Client: What surface of the target does this binder cover? The target is a Strongyloides protein containing a transthyretin-like, immunoglobulin-like fold, possibly one domain of it, and the design is a 67-residue helical minibinder.

Target: MFISSNILPITYGLFFRHVQSVSVQGYLKCNDKPATDITVKLYDKDTFTFDDLMAKGKTDSNGYFKLSGSEKEMTKIDPELVIHNSCGSKLGKFSMKRIKVTIPKSYITNGPIPSKVFDIGTMELAGKIKT

Starting design: DEEEEFYRLYEYFLRIMLAKAAREGGADDERELEALAAYFEDLEDAQDMSLEEKRRRLERYYLARNQ

Predicted structure:
Amino acid sequence: MFISSNILPITYGLFFRHVQSVSVQGYLKCNDKPATDITVKLYDKDTFTFDDLMAKGKTDSNGYFKLSGSEKEMTKIDPELVIHNSCGSKLGKFSMKRIKVTIPKSYITNGPIPSKVFDIGTMELAGKIKT
Amino acid sequence: DEEEEFYRLYEYFLRIMLAKAAREGGADDERELEALAAYFEDLEDAQDMSLEEKRRRLERYYLARNQ
């Protein structure tokens, strides 16, 4: 009637043996006010392929975002958060200027559900200028 | 690099269209700006498409709508 509990967990683990997951959250501000409706994206950067989009979203009315994503990949994923920074842009809401934040590899979970969330804290977007 | 060129091309087209909208001030110009941004995001999110192909499609989109 029942499959052995030892067999079932092993079979489940084999299904997900190469799945890796990560989660990231934080608050964005623009000139000390919540940066609302800001696009954020979670990528897996890869040396030999183009970056894979794992998740995307927008900040809420408090400037809050949380993204989680997973990738089936044989090698360790290289997670990166990308923030579309329109704060103070003369291109306005259509700006696609980017801030890139590396997510520490210690936040990668071996499995489909992240066990940790990388919290970037509160980030002020004003004055973030690429050189 | 090809990623930066893709984003620079978007900004180039965006600047032209923003200048046009400033001169004309119409709802049609705003809709065109929103359409460009939406199309760019679709290209940005596309999987299994090279950056060269993304740039080519962005160019075709712009030229077809701004002749």

Consultant: It covers a loop where the target's hydrophobic Leu91, Phe94 and Met96 lie among lysines, along with neighbouring strands carrying Lys41, Lys56, Arg98 and Lys100. All the structures and outcomes we discuss are computed, not measured.

Client: Take binder Leu14 to Phe, Glu30 to Ser, Glu41 to Asp and Glu44 to Leu. Does this variant bind less well than the reference, meaning the best design so far?

Consultant: Yes, it is predicted to bind less well. In helix 2, Ser30 loses a salt bridge to target Lys93, and Leu44 loses one to Lys41 plus a hydrogen bond to His84. Asp41 gains bridges to target Lys41 and Lys56, and Phe14 keeps helix 1 against the loop, but apparently these do not compensate.

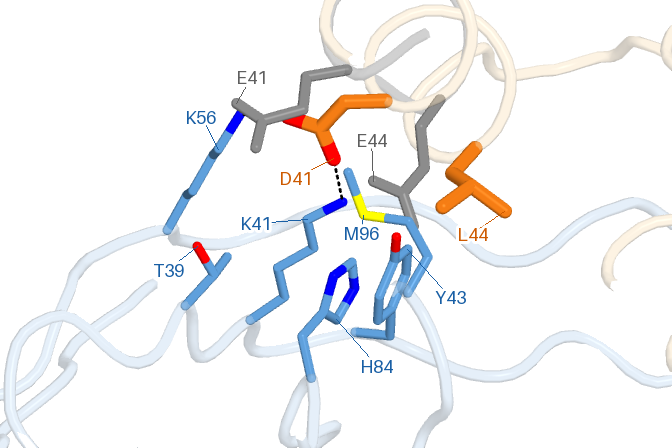
Binder Glu44 to Leu and Glu41 to Asp, with old side chains gray, new ones orange, and target residues including Lys41, Lys56 and His84 blue. Only one of the repeated predictions is pictured each time, with dashes for its possible hydrogen bonds; the discussion ignores those that don't recur across predictions.

Client: Do Glu3 to Asn, Glu34 to Leu and Phe40 to Ile weaken or strengthen binding?

Consultant: They greatly weaken predicted binding, leaving no reliable pose. In the reference, Glu3 pairs with target Arg98 and Lys100, Glu34 pairs with target Lys93, and Phe40 rests on target Met96. Two charges and an aromatic ring go together, so the blame cannot be divided.

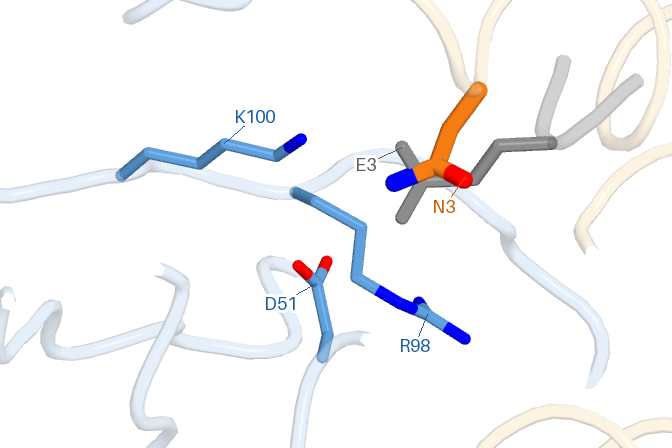
Binder Glu3 to Asn, with target Asp51, Arg98 and Lys100.

Client: Say what Tyr7 to Ala, Leu33 to Phe, Glu34 to Val and Phe40 to Trp do to the interaction.

Consultant: They loosen the modelled interaction sharply, and the binder's placement becomes uncertain. Tyr7 normally covers target Met96 and Arg98, while the other three meet Phe94 or Met96. Removing one ring while adding bulk nearby may spoil that fit.

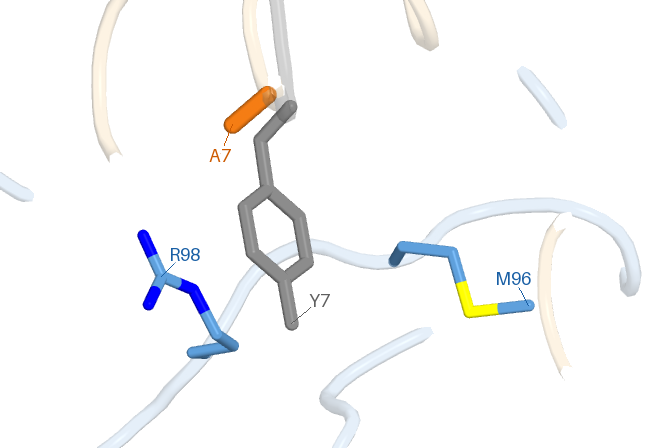
Binder Tyr7 to Ala, overlaid on the reference pose beside target Met96 and Arg98.

Client: With Tyr7 to Glu, Tyr10 to Trp, Leu33 to Gly and Glu44 to Leu, does it bind less well?

Consultant: Yes, far less well in the prediction, with no dependable structure to inspect. Trp10 lacks the hydroxyl with which Tyr10 can bond to the backbone of target Phe94. Glycine removes Leu33's packing against that same residue and may destabilize helix 2, though the other mutations could matter equally.

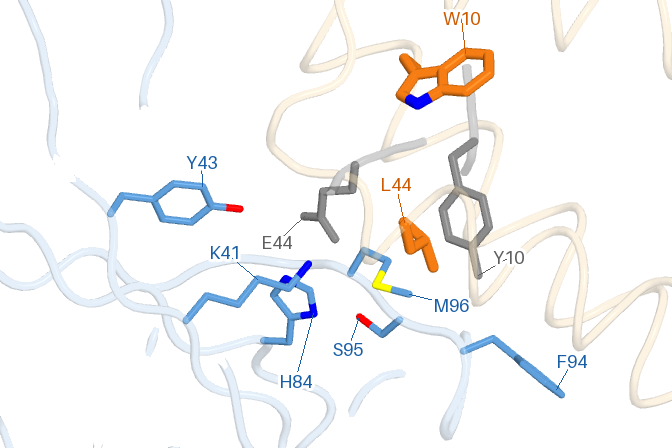
Binder Glu44 to Leu and Tyr10 to Trp, overlaid on the reference pose with target Lys41, His84, Phe94 and Met96.

Client: Do Glu4 to Gln, Leu14 to Phe, Leu18 to Phe and Leu51 to Glu weaken or strengthen binding?

Consultant: They weaken computed binding severely, and no pose is trustworthy. Binder Leu14 and Leu18 sit against target Leu91 and Phe94, where two rings might crowd. The variant also neutralizes a partner of target Arg98 and puts charge where Leu51 meets target Phe50.

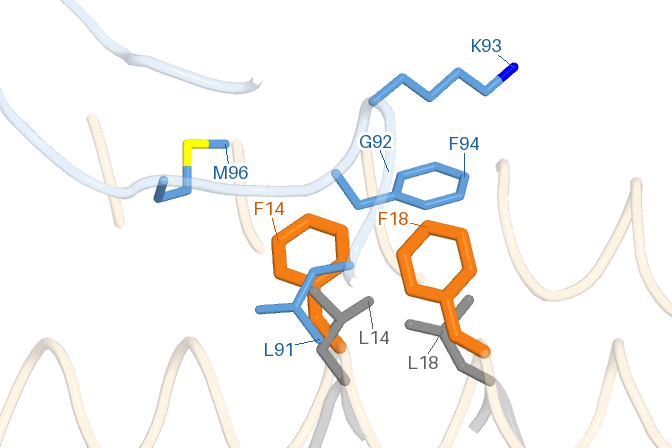
Binder Leu14 to Phe and Leu18 to Phe, overlaid on the reference pose near target Leu91 and Phe94.

Client: What does Tyr10 to Phe alone do to the interaction?

Consultant: It loosens the predicted interaction. The ring still lies on target Met96, but the hydrogen bond to the Phe94 backbone disappears. That suggests the hydroxyl matters, although contacts also shift elsewhere, with target Arg98 trading binder Glu3 for Glu44.

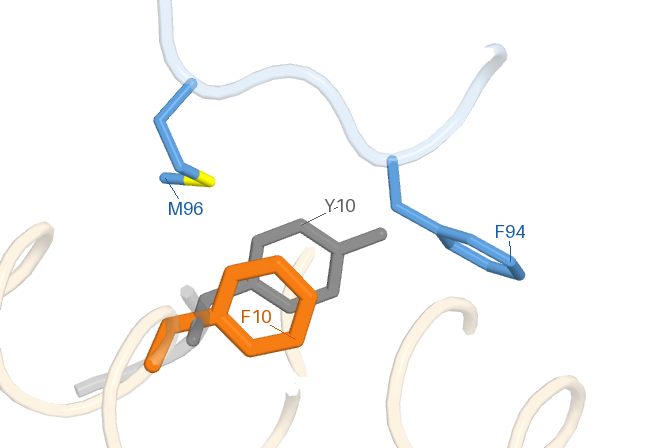
Binder Tyr10 to Phe, with target Phe94 and Met96.

Client: Does the Ala37 to Lys variant bind less well than the reference?

Consultant: No, it is predicted to bind better, and becomes the reference. On helix 2, alanine reaches only target Phe94. Lysine lies along both Phe94 and Met96 and hydrogen-bonds to the backbone of Lys93. Its long hydrocarbon stem and polar tip seem to suit this loop despite the positive surroundings.

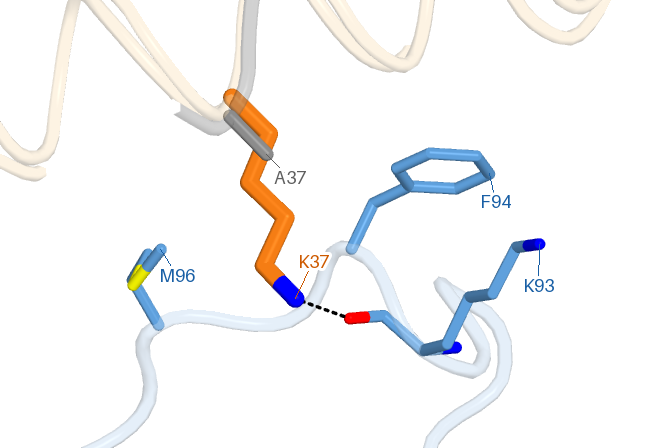
Binder Ala37 to Lys, with target Lys93, Phe94 and Met96.

Client: Does Arg15 to Glu weaken or strengthen binding?

Consultant: Neither; predicted binding is about steady, so Arg15 stays. The mutation removes a positive helix 1 charge near target Lys90 but gives up most of the contact with Leu91. The two effects may cancel.

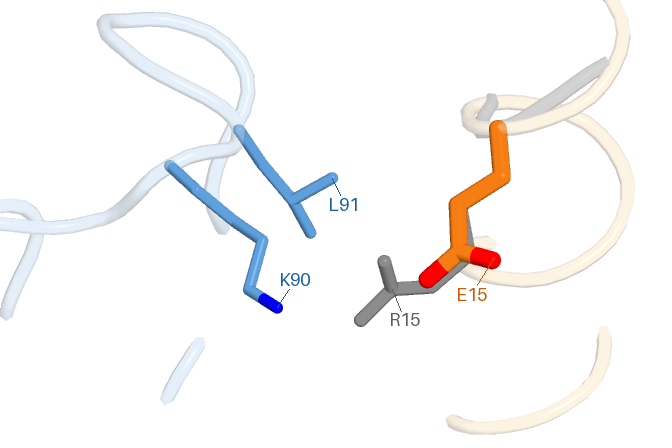
Binder Arg15 to Glu, with target Lys90 and Leu91.

Client: Say what Glu4 to Ser, Leu14 to Ile and Phe40 to Leu do.

Consultant: They loosen the modelled interaction. Ile14 and Leu40 keep their hydrophobic partners on the loop, but Ser4 loses the salt bridge to target Arg98. That is one plausible cause, alongside lost contacts from binder Arg15 to target Leu91 and from binder Glu44 to target His84.

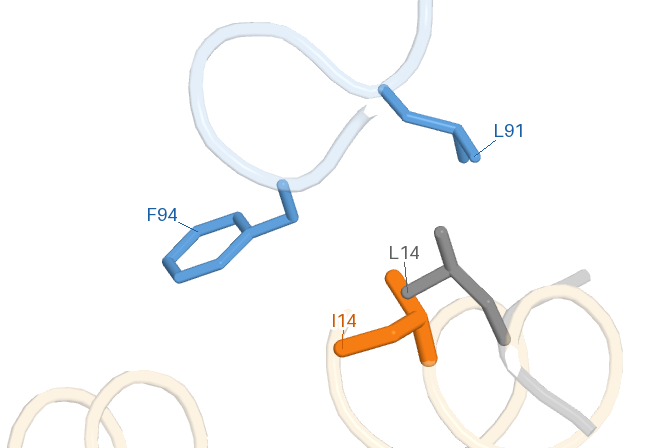
Binder Leu14 to Ile, with target Leu91 and Phe94.

Client: Does a variant with Glu34 to Asn, Asp45 to Glu, Gln47 to Met and Ser50 to Tyr bind less well?

Consultant: Yes, much less well by prediction, and it cannot be placed with confidence. Asn34 lacks the charge that pairs with target Lys93, and lengthening Asp45 may disturb its bridges to target Lys41 and Lys56. In the binder's loop, Tyr50 adds bulk where serine meets target Phe50.

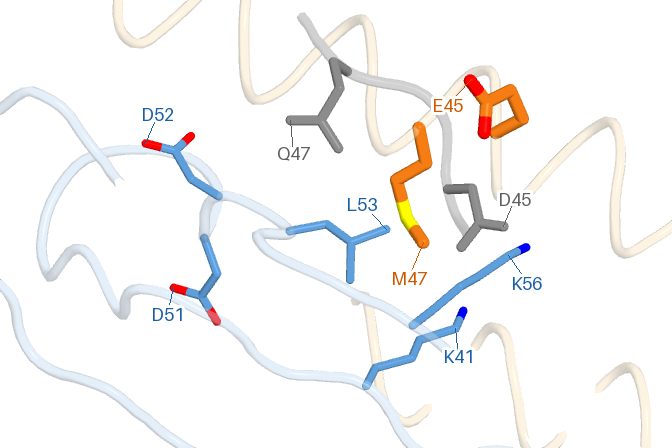
Binder Asp45 to Glu and Gln47 to Met, overlaid on the reference pose with target Lys41, Asp52, Leu53 and Lys56.

Client: Do Glu3 to Gln, Tyr10 to Ser and Leu18 to Glu weaken or strengthen binding?

Consultant: They weaken it greatly in the model, which settles on no clear pose. Helix 1 gives up an acid facing target Arg98 and Lys100, the tyrosine holding the Phe94 backbone, and a leucine covering Leu91 and Phe94. Any of these losses could contribute.

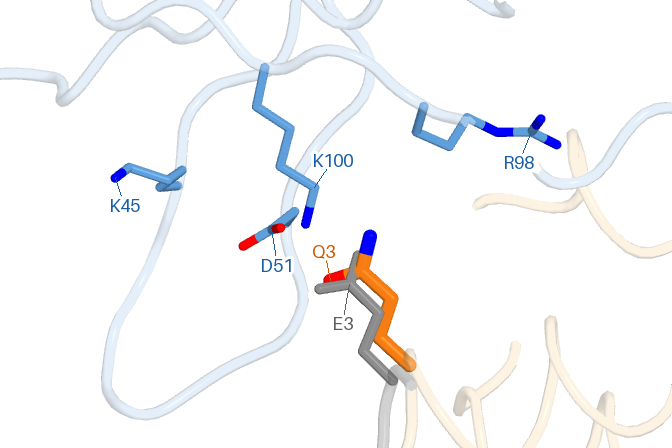
Binder Glu3 to Gln, with target Asp51, Arg98 and Lys100.

Client: What do Glu4 to Asp, Arg15 to Glu, Glu44 to Asp and Asp48 to Gly do to the interaction?

Consultant: They tighten the predicted interaction, and all four enter the reference. The shorter Asp4 and Asp44 keep their bridges to target Arg98 and Lys41 respectively, though the His84 hydrogen bond goes. Glu15 rests on target Leu91 without repelling Lys90, and Gly48 grazes target Phe50. Since Arg15 to Glu alone changes little, the gain probably involves the others or the combination.

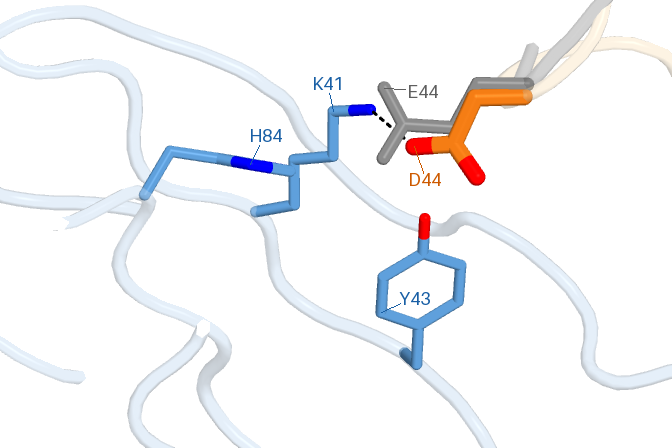
Binder Glu44 to Asp, with target Lys41, Tyr43 and His84.

Client: With Glu3 to Lys, Leu14 to Ala and Glu52 to Ala, does it bind less well?

Consultant: No, it is expected to bind better, and all three carry forward. Their own contacts do not explain this: Lys3 replaces two salt bridges with a like charge near target Arg98, Ala14 only brushes Leu91, and position 52 has no stable contact either way. However, binder Tyr10 gains packing on target Phe94, and Glu11 gains packing and a backbone hydrogen bond at target Met96. Perhaps helix 1 settles better against the loop.

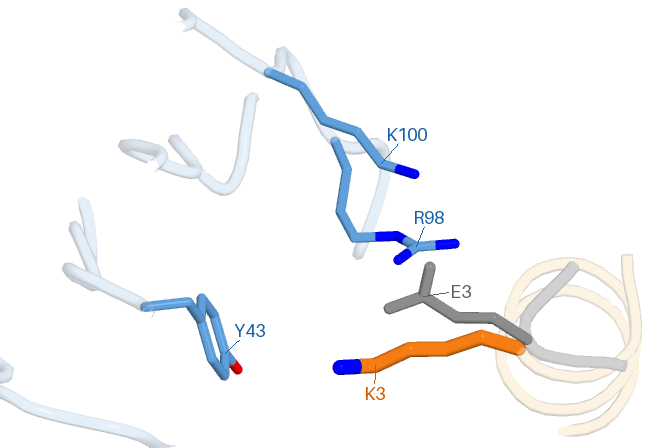
Binder Glu3 to Lys, with target Tyr43, Arg98 and Lys100.

Client: Do Glu15 to Arg, Leu18 to Tyr, Glu30 to Asp and Asp45 to Gln weaken or strengthen binding?

Consultant: They weaken predicted binding sharply. In this reference Glu15 pairs with target Lys90, whereas arginine brings positive charge near Lys90 and Lys97. Gln45 loses the bridges to target Lys41 and Lys56, and binder Glu11 loses its bridge to Lys97. Tyr18 touches more of the loop, apparently without making up the difference.

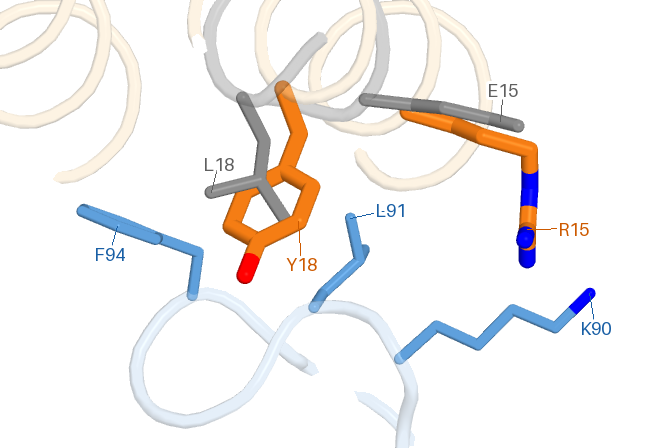
Binder Leu18 to Tyr and Glu15 to Arg, with target Lys90, Leu91 and Phe94.

Client: Say what Leu18 to Gln does to the interaction.

Consultant: Nothing notable; the modelled interaction holds, and Leu18 stays. Glutamine still lies against target Leu91 and adds a hydrogen bond to its backbone. That bond may merely repay the cost of taking an amide out of water.

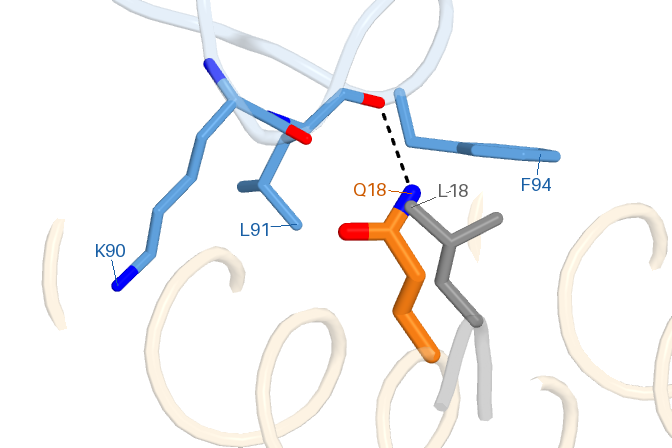
Binder Leu18 to Gln, with target Lys90, Leu91 and Phe94.

Client: Does the variant with Lys3 to Glu, Glu11 to Asn, Glu30 to Leu and Lys37 to His bind less well?

Consultant: Yes, it is predicted to bind far less well. Asn11 keeps the backbone bond to target Met96 but loses glutamate's packing and its hold on Lys97. His37 loses the bond to the target's Lys93 backbone, and bridges from binder Glu15 and Glu34 also vanish. Glu3 regains target Arg98 and Lys100, which suggests those pairings cannot replace a grip on the loop.

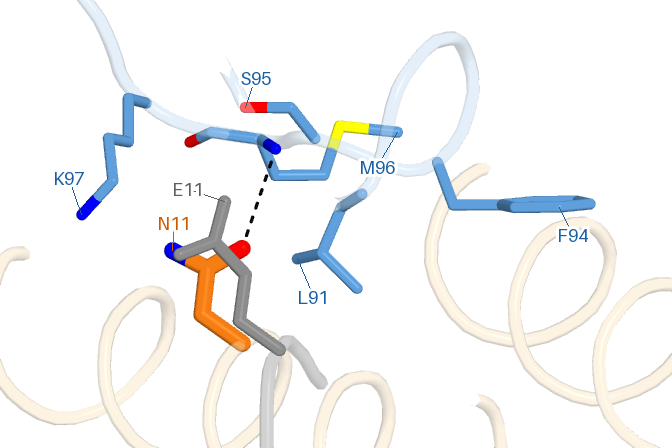
Binder Glu11 to Asn, with target Leu91, Met96 and Lys97.

Client: Does Gly48 to Ile weaken or strengthen binding?

Consultant: Neither; computed binding is roughly unchanged, and Gly48 remains. Either residue in this binder loop only skims target Phe50, so the larger side chain seems to find little to grip.

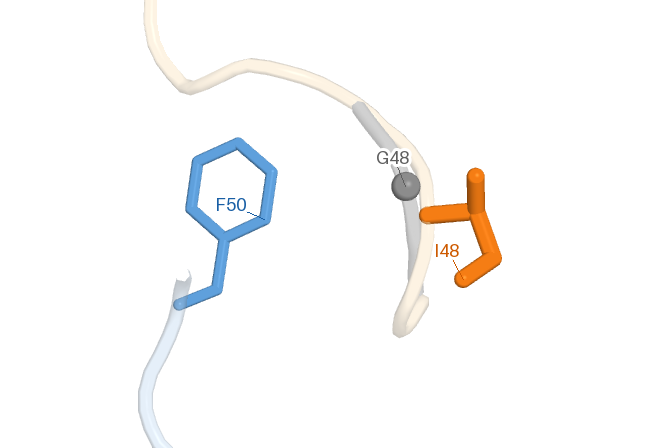
Binder Gly48 to Ile, with target Phe50.

Client: What does Tyr10 to Phe do in the present reference?

Consultant: It loosens the predicted interaction, so tyrosine stays. Phenylalanine preserves the packing on target Phe94 and Met96 but cannot bond to the Phe94 backbone. Seeing the same loss in two backgrounds strengthens the case for the hydroxyl.

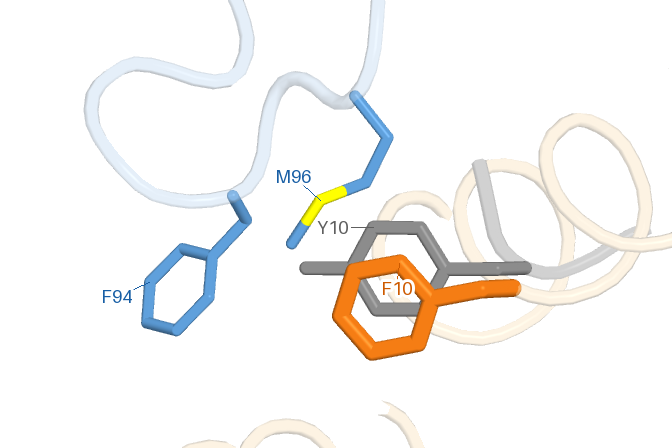
Binder Tyr10 to Phe, beside target Phe94 and Met96.

Client: Which design is best overall?

Consultant: The one carrying Glu3 to Lys, Glu4 to Asp, Leu14 to Ala, Arg15 to Glu, Ala37 to Lys, Glu44 to Asp, Asp48 to Gly and Glu52 to Ala. It is predicted to bind far better than the start, with a confidently modelled interface.

Its sequence: DEKDEFYRLYEYFAEIMLAKAAREGGADDERELEALKAYFEDLDDAQGMSLAEKRRRLERYYLARNQ

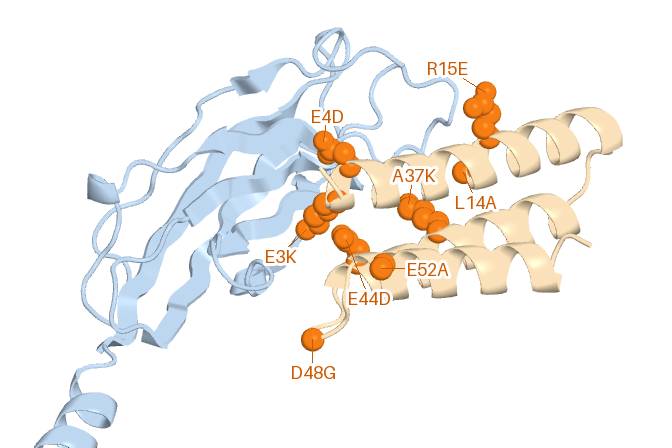
The whole final complex, with the target pale blue, the binder pale orange, and side chains that differ from the start as orange spheres.

Client: So what does this target want from a binder?

Consultant: The predictions favor side chains that cover the loop's Leu91, Phe94 and Met96 while hydrogen-bonding to its backbone. Binder Tyr10 and Lys37 have the clearest support, from single mutations, and Glu11 appears to work similarly. Binder Tyr7, Leu33 and Phe40 supply the surrounding hydrophobic packing.

Around that patch they favor acids: binder Asp4 facing target Arg98, Glu11 facing Lys97, Glu15 facing Lys90, Glu34 facing Lys93, Asp44 facing Lys41, and Asp45 facing Lys41 and Lys56. That evidence comes mostly from grouped mutations, and binder position 3 can do without its acid. Position 14 can be small, 18 accepts glutamine, and 48 takes glycine or isoleucine. The predictions argue against removing the Tyr10 hydroxyl, stripping several of those acids, or reshaping several residues against the loop at once.